Q: The target is an HTH cro/C1-type domain-containing protein from Paenibacillus.

Target sequence: MKNNLQFLIESNKINITNMSKELRVSRGSIYRVMNGGVPSAELLLKISTYFKKDAREIFFIPDVRQIAR

Starting nanobody, numbered sequentially: QVKLEESGGGSVQTGGSLRLTCAASGRTFSLKYMGWFRQAPGKEREFVSGINADGDPTGYADSVKGRFTISRDNAKNTVDLQMNSLKPEDTAIYYCAAKTNNYGQFYDDPDTYWGQGTQVTVSS

Folding the sequences together gives this model.
Amino acid sequence: MKNNLQFLIESNKINITNMSKELRVSRGSIYRVMNGGVPSAELLLKISTYFKKDAREIFFIPDVRQIAR
Amino acid sequence: QVKLEESGGGSVQTGGSLRLTCAASGRTFSLKYMGWFRQAPGKEREFVSGINADGDPTGYADSVKGRFTISRDNAKNTVDLQMNSLKPEDTAIYYCAAKTNNYGQFYDDPDTYWGQGTQVTVSS
Repeated sequence: MKNNLQFLIESNKINITNMSKELRVSRGSIYRVMNGGVPSAELLLKISTYFKKDAREIFFIPDVRQIAR
Repeated sequence: QVKLEESGGGSVQTGGSLRLTCAASGRTFSLKYMGWFRQAPGKEREFVSGINADGDPTGYADSVKGRFTISRDNAKNTVDLQMNSLKPEDTAIYYCAAKTNNYGQFYDDPDTYWGQGTQVTVSS
């Protein structure tokens, strides 16, 4: 999943160990998402809350309009 | 394992453009996330923009959005920063940075590879 998590971590000088402790997730989970892995819904919400940003400002999904119902 | 060299810096007037190039050599097949930092006199080093191994930019500092474009050529092992509409506040030493694995960050990480920097000076 395309995202800017690594940019947000670098630009805010985030310590990943401290972030993992605050979010109560593994460091490996954070690295996996930084490298384009798909977060669980819980992790997505934790990341959104941590940076105080709407999840769509962090995670980018191609615009897909419903064509059929 | 890798060596980074910046080029393309110099002096320009406000509104001008410069293109910075970071050339990587050595074990370049291991290059992962790369980016540009800058450090103005008396300030801490600032992350300007980053680009993943697939060549997708991952973001820009708010102060440079719409003016700067990061790009990557994996065949040449280069990362460029096209800087348009330059302002005096863009004056800084610009540093290229690289990771060779997926388990680190640039900030406060001794395994980060850095270039020596190139000076950009924007006069009013």

The structures are computed models, so every effect on binding is a prediction, not a measurement.

What do D to T at position 56 and G to M at position 59, both in CDR2, do?

A: They are predicted to weaken binding. D56 forms a salt bridge with target K2, which neutral threonine cannot make, and G59 grazes target F7. The variant has no reliable placement, so its contacts are unknown.

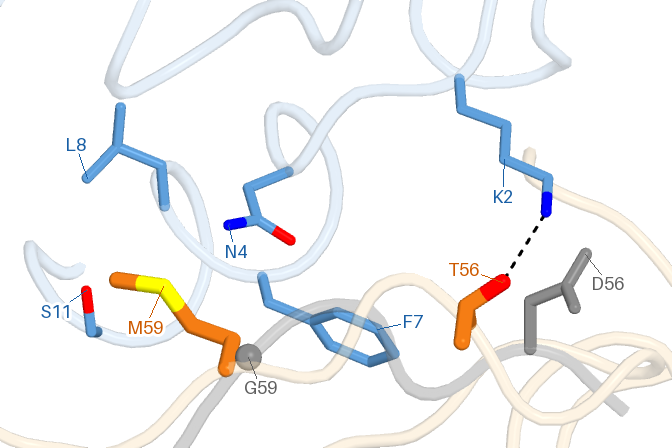
D to T at position 56 and G to M at position 59 near target K2 and F7, with old side chains gray, new ones orange and target residues blue. Dashes in these pictures mark polar contacts in a single prediction; a bond that most other predictions lack is treated as absent in the text.

Q: What about G to W at position 104 and Y to R at position 107, in CDR3?

A: Expect a much weaker binder, with no dependable pose. G104 brushes target Q6, Y31 and M34, where tryptophan may not fit. Arginine would put a positive charge where Y107 rests against the positive target K13.

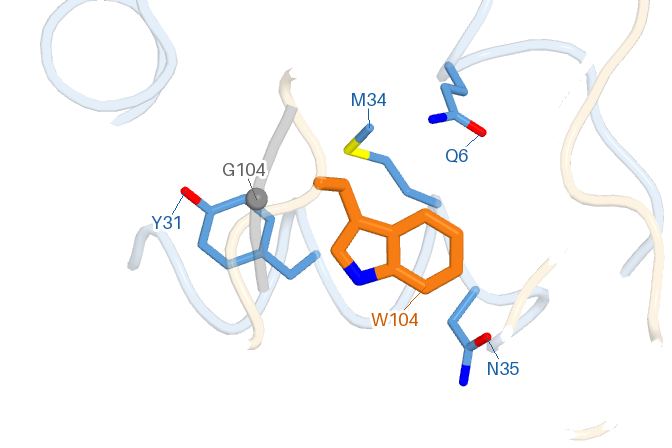
G to W at position 104, with target Q6, Y31 and M34.

Q: And F to L at position 106 with Y to F at position 107?

A: Predicted binding weakens. Both keep their backbone hydrogen bonds to target E10, but L106 loses the ring's packing against it. Binder Y103 also drops its backbone hydrogen bond to target Y31.

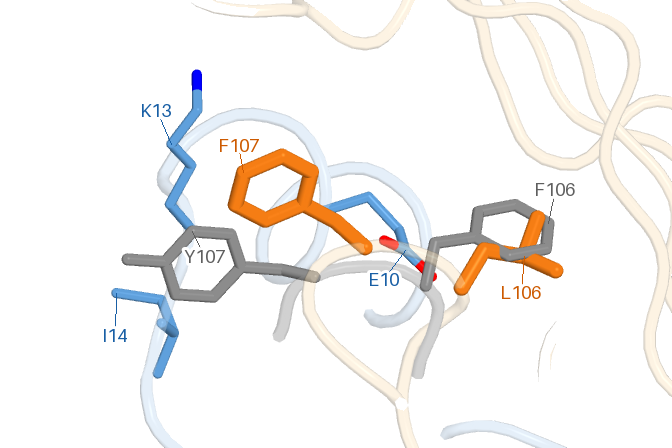
F to L at position 106 and Y to F at position 107, with target E10 and K13.

Q: Suppose F to L at position 106 comes with Q to F at position 105?

A: This is expected to be a weaker binder. Q105 hydrogen-bonds to the backbone of target I14 and touches I16. Phenylalanine trades that bond for packing across target Q6, I9, E10, I16, Y31 and M34, so wider contact need not help.

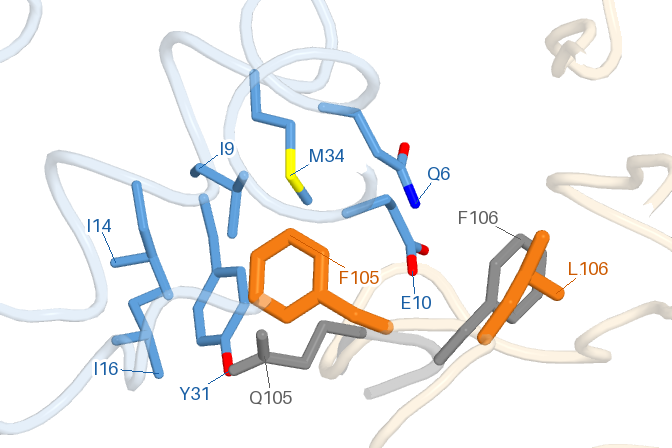
Q to F at position 105 and F to L at position 106, with target I9, E10 and I16.

Q: What if Q to F at position 105 accompanies N to Y at position 102?

A: The pair is predicted to weaken binding greatly. In CDR3, N102 lies against target N35 and makes a backbone hydrogen bond to it. The added rings may crowd the loop, though the modeled complex is too uncertain to tell.

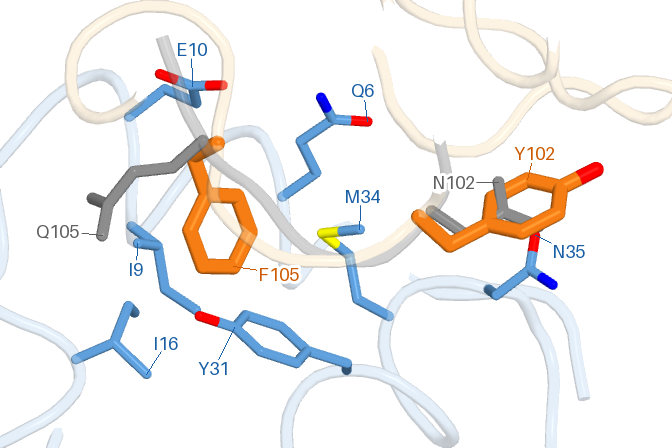
N to Y at position 102 and Q to F at position 105, with target I16 and N35.

Q: How about N to S at position 102 and Y to D at position 107?

A: A far weaker binder is expected, without a trustworthy pose. The shorter side chains may cover less of target N35 and K13, and aspartate brings a negative charge near target E10.

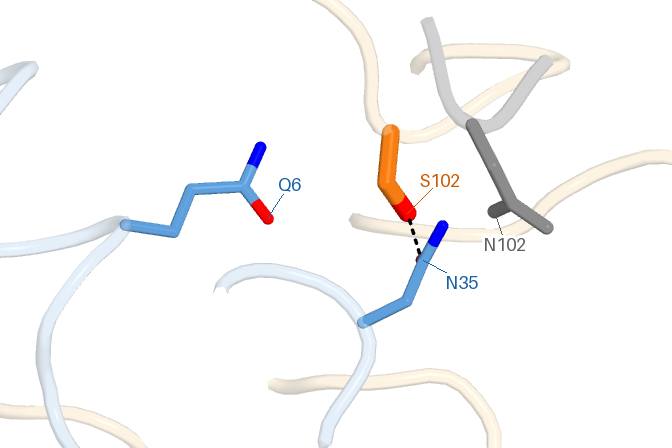
N to S at position 102, with target Q6 and N35.

Q: In CDR2, what follows from G to K at position 50 and D to Y at position 56?

A: Binding is predicted to weaken sharply, and no convincing arrangement emerges. G50 skims target F7, an unlikely partner for a charged lysine, while tyrosine cannot keep the salt bridge to target K2.

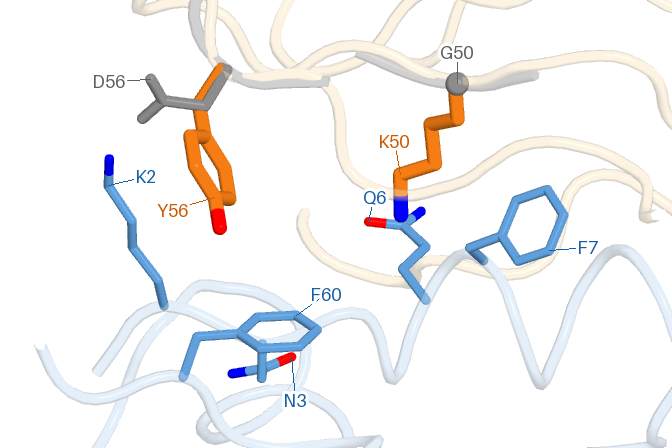
G to K at position 50 and D to Y at position 56, laid onto the earlier design's pose, with target K2 and F7.

Q: What do T to L at position 58 and Q to S at position 105 do?

A: They are predicted to strengthen binding, and both carry forward. In CDR2, T58 only brushes target N3, N4 and F7, whereas the longer leucine packs against target Q6. S105 gives up the bond to target I14 and sits against E10, perhaps letting the loop settle better.

Binder Y33 gains a hydrogen bond to target N35, and framework R45 a backbone one to target K13. These changes appear to outweigh losing binder D56's salt bridge and Y103's backbone bond.

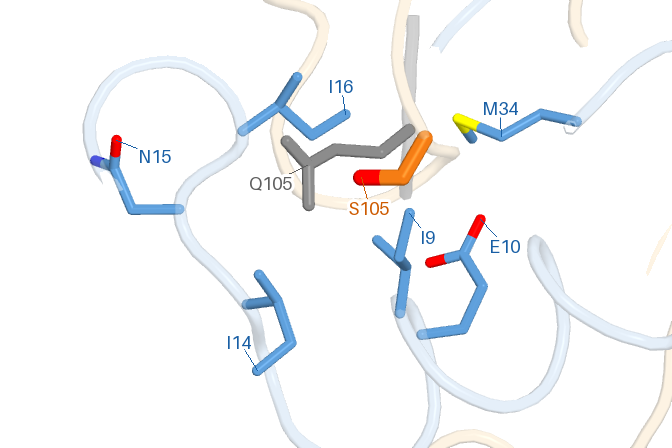
Q to S at position 105, with target E10, I14 and I16.

Q: From there, what about N to D at position 102 and G to R at position 104?

A: This should be a much weaker binder than the best design so far, and its predicted position is unreliable. Aspartate adds charge beside target N35, and arginine may be too bulky and polar near target I16, Y31 and M34.

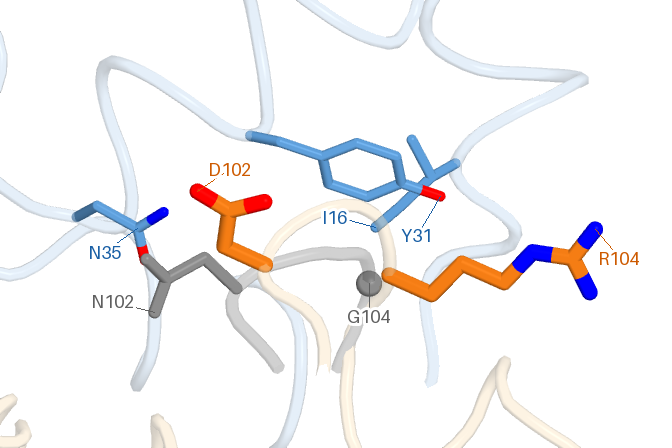
N to D at position 102 and G to R at position 104, with target Y31 and N35.

Q: And L to V at position 58 with F to S at position 106?

A: Predicted binding weakens markedly. V58 still touches target Q6, but S106 swaps packing against target E10 for an extra hydrogen bond. Binder Y33 and N102 lose their bonds to target N35. Nonpolar cover may suit E10's carbon chain better than a hydroxyl does.

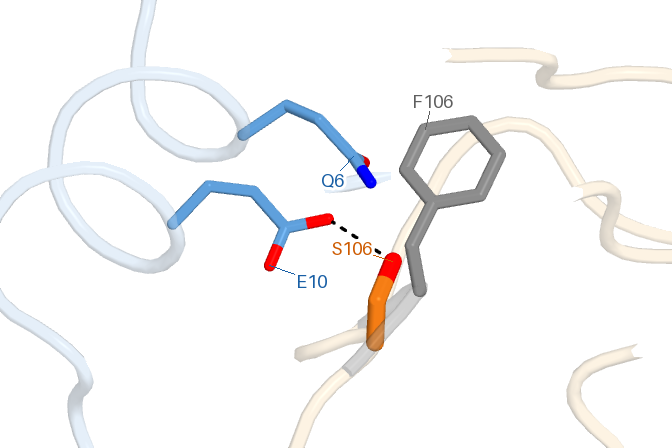
F to S at position 106, with target Q6 and E10.

Q: What happens with S to F at position 105 and F to W at position 106?

A: They are predicted to weaken binding severely. Both residues lie against target E10, and enlarging them together may overfill the space, although no credible pose confirms it.

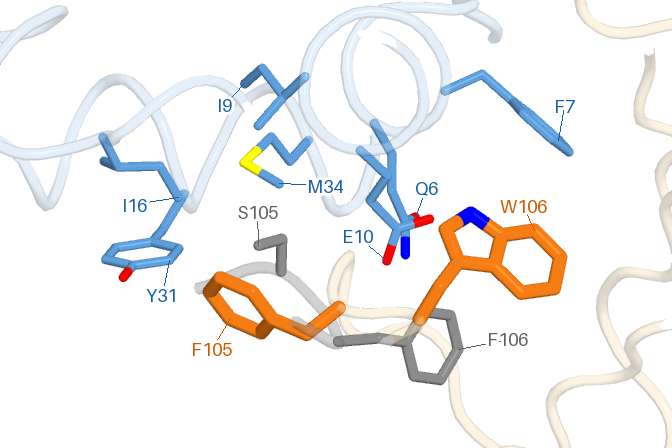
S to F at position 105 and F to W at position 106, with target E10 and I16.

Q: How do N to Y at position 102 and F to L at position 106 fare?

A: The variant is expected to be a weaker binder. Both retain their contacts, with target N35 and E10 respectively, while binder S105 slips off E10. That small difference does not clearly explain the result.

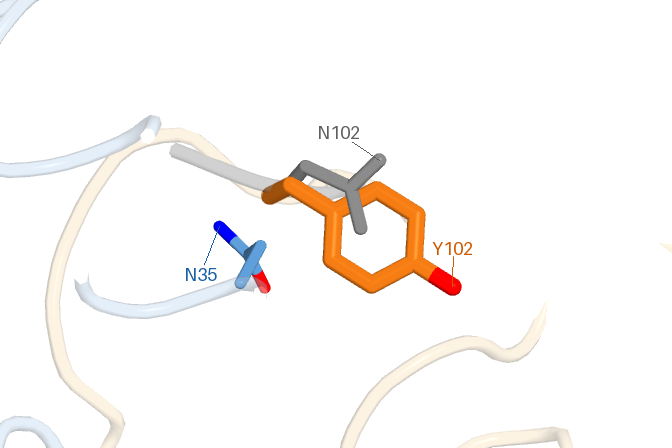
N to Y at position 102, with target N35.

Q: What about Y to G at position 33, in CDR1, with F to L at position 106?

A: A stronger binder is expected, and it becomes the best design so far. Glycine gives up tyrosine's packing on target Q6 and its hydrogen bond to N35, while L106 keeps its hold on target E10. Framework F47 regains contact with target S11, and binder D108 packs against target N15. Removing the tyrosine may let the nanobody reseat, but this step does not isolate either mutation.

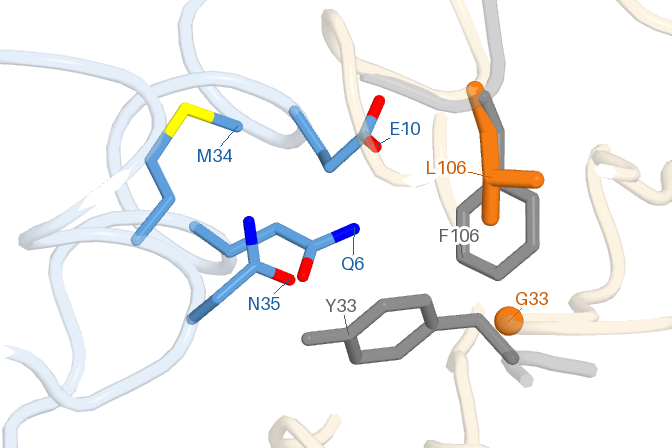
Y to G at position 33 and F to L at position 106, with target Q6, E10 and N35.

Q: Next, N to T at position 102 and S to Y at position 105?

A: Binding is predicted to be far weaker, with the placement unresolved. S105 now lightly touches target I9, E10, I16 and M34, where a ring may be too large. Threonine may also fit target N35 less well.

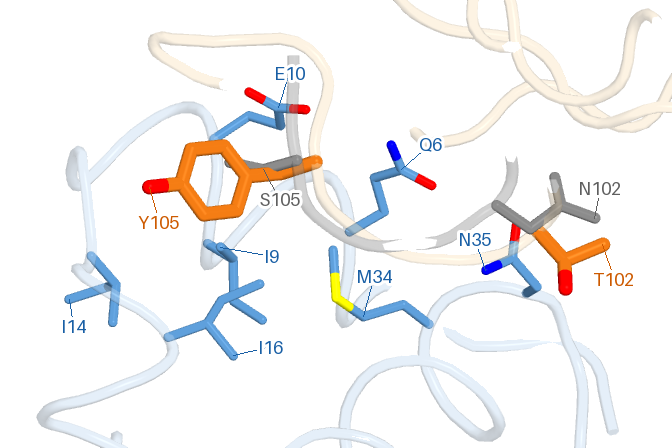
N to T at position 102 and S to Y at position 105, with target I16 and N35.

Q: And G to I at position 59 with S to V at position 105?

A: The prediction is a much weaker binder with no settled pose. Branched side chains replace small ones near target F7 and I16, and may crowd the surface or restrict the backbone.

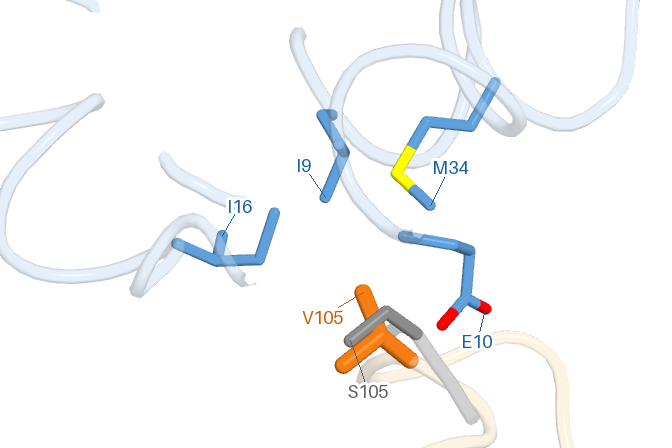
S to V at position 105, with target I9, E10 and I16.

Q: What do Y to M at position 103 and D to E at position 108, in CDR3, do?

A: Predicted binding is essentially unchanged, so neither is kept. Methionine packs against target Y31 as tyrosine does. Glutamate preserves aspartate's contact with target N15 and hydrogen bond to the backbone of I16, adding a bond to N15.

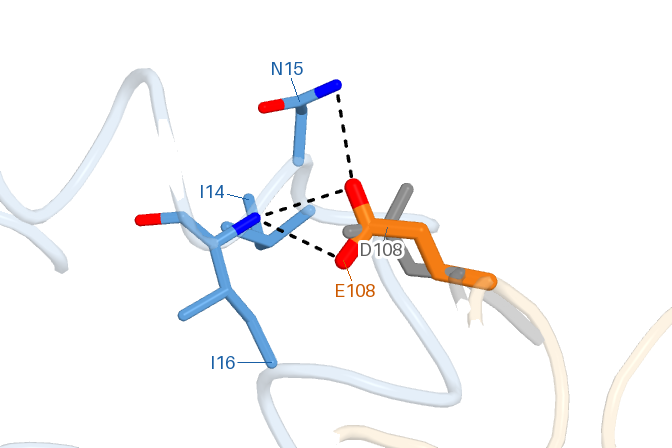
D to E at position 108, with target N15 and I16.

Q: How about F to D at position 29 with N to Y at position 102?

A: They are predicted to weaken binding substantially, leaving the pose in doubt. F29 has no lasting target contact but may support CDR1's fold. Tyrosine again replaces the asparagine facing target N35.

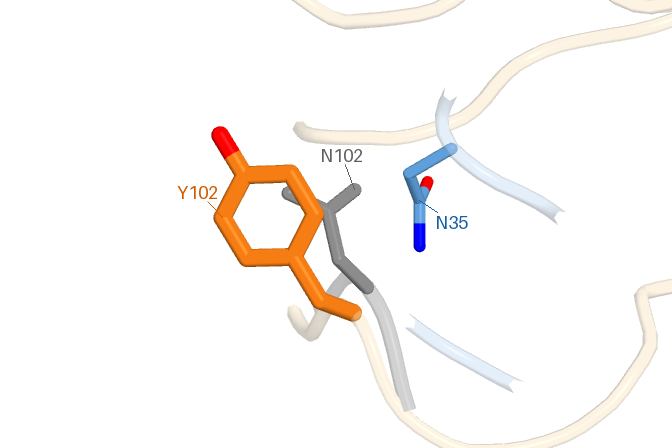
N to Y at position 102, with target N35.

Q: And S to Y at position 105 with L to R at position 106?

A: Expect a far weaker binder. Arginine could in principle pair with target E10, but it replaces nonpolar packing while tyrosine adds bulk next door. No reliable pose shows which matters.

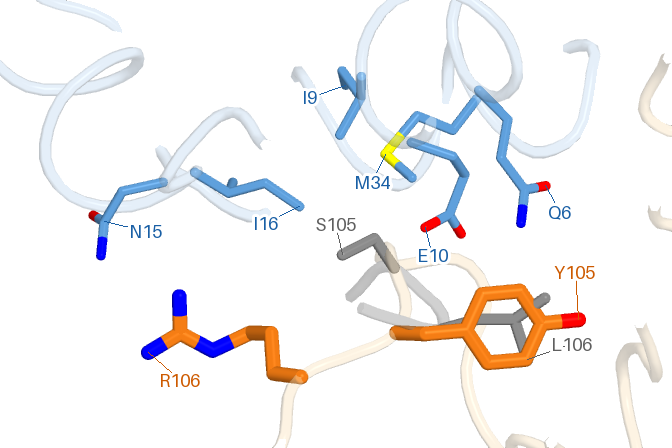
S to Y at position 105 and L to R at position 106, laid onto the earlier design's pose, with target E10 and I16.

Q: What about G to S at position 104 and L to F at position 106?

A: Predicted binding weakens greatly. S104 still grazes target Y31 and M34, F106 keeps the contacts with target E10, and binder D108 loses its packing on target N15. These modest shifts leave the size of the drop unexplained, though the loop may need glycine's flexibility.

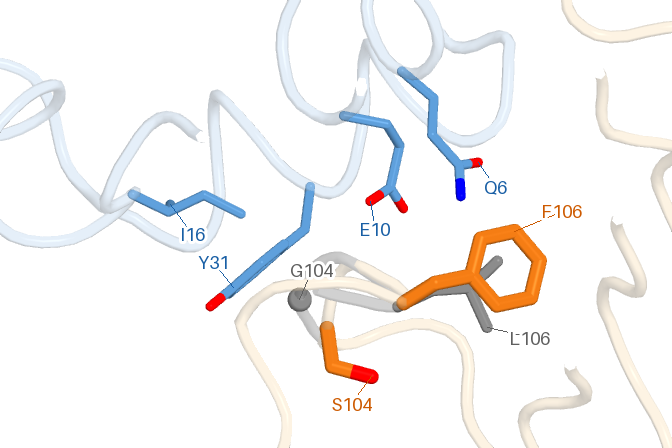
G to S at position 104 and L to F at position 106, with target E10 and Y31.

Q: Which design is best overall?

A: The one with Y to G at position 33, T to L at position 58, Q to S at position 105 and F to L at position 106. It is expected to be a much stronger binder than the start, with moderate confidence in its interface.

Its sequence is: QVKLEESGGGSVQTGGSLRLTCAASGRTFSLKGMGWFRQAPGKEREFVSGINADGDPLGYADSVKGRFTISRDNAKNTVDLQMNSLKPEDTAIYYCAAKTNNYGSLYDDPDTYWGQGTQVTVSS

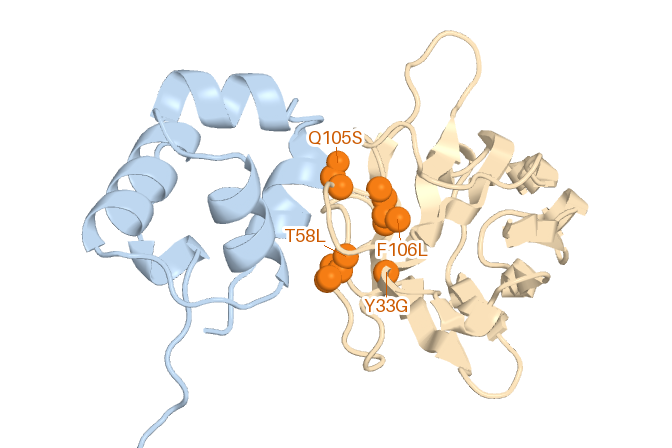
The final complex, with the target pale blue, the binder pale orange and side chains that differ from the start as orange spheres.

Q: What does this target want from a binder?

A: The predictions favor a CDR3 whose backbone hydrogen-bonds to target E10 from positions 106 and 107, and to target N35 from N102. Binder L106 covers target E10, and Y107 rests on target K13. Position 103 appears to accept tyrosine or methionine against target Y31, and position 108 either acidic residue near target N15 and I16.

In the framework, which these steps leave untouched, E44 and R45 engage target K13, while F47 covers target F7, E10 and S11. Leucine at binder position 58 packs against target Q6.

Small residues are favored at binder positions 33, 50, 59, 104 and 105, while L106 helps only in the pairing with G33. The predictions argue against replacing N102, adding bulk at 104 or 105, or putting serine or a charge at 106 or a charge at 107. Because mutations come in pairs, each of these preferences is an inference.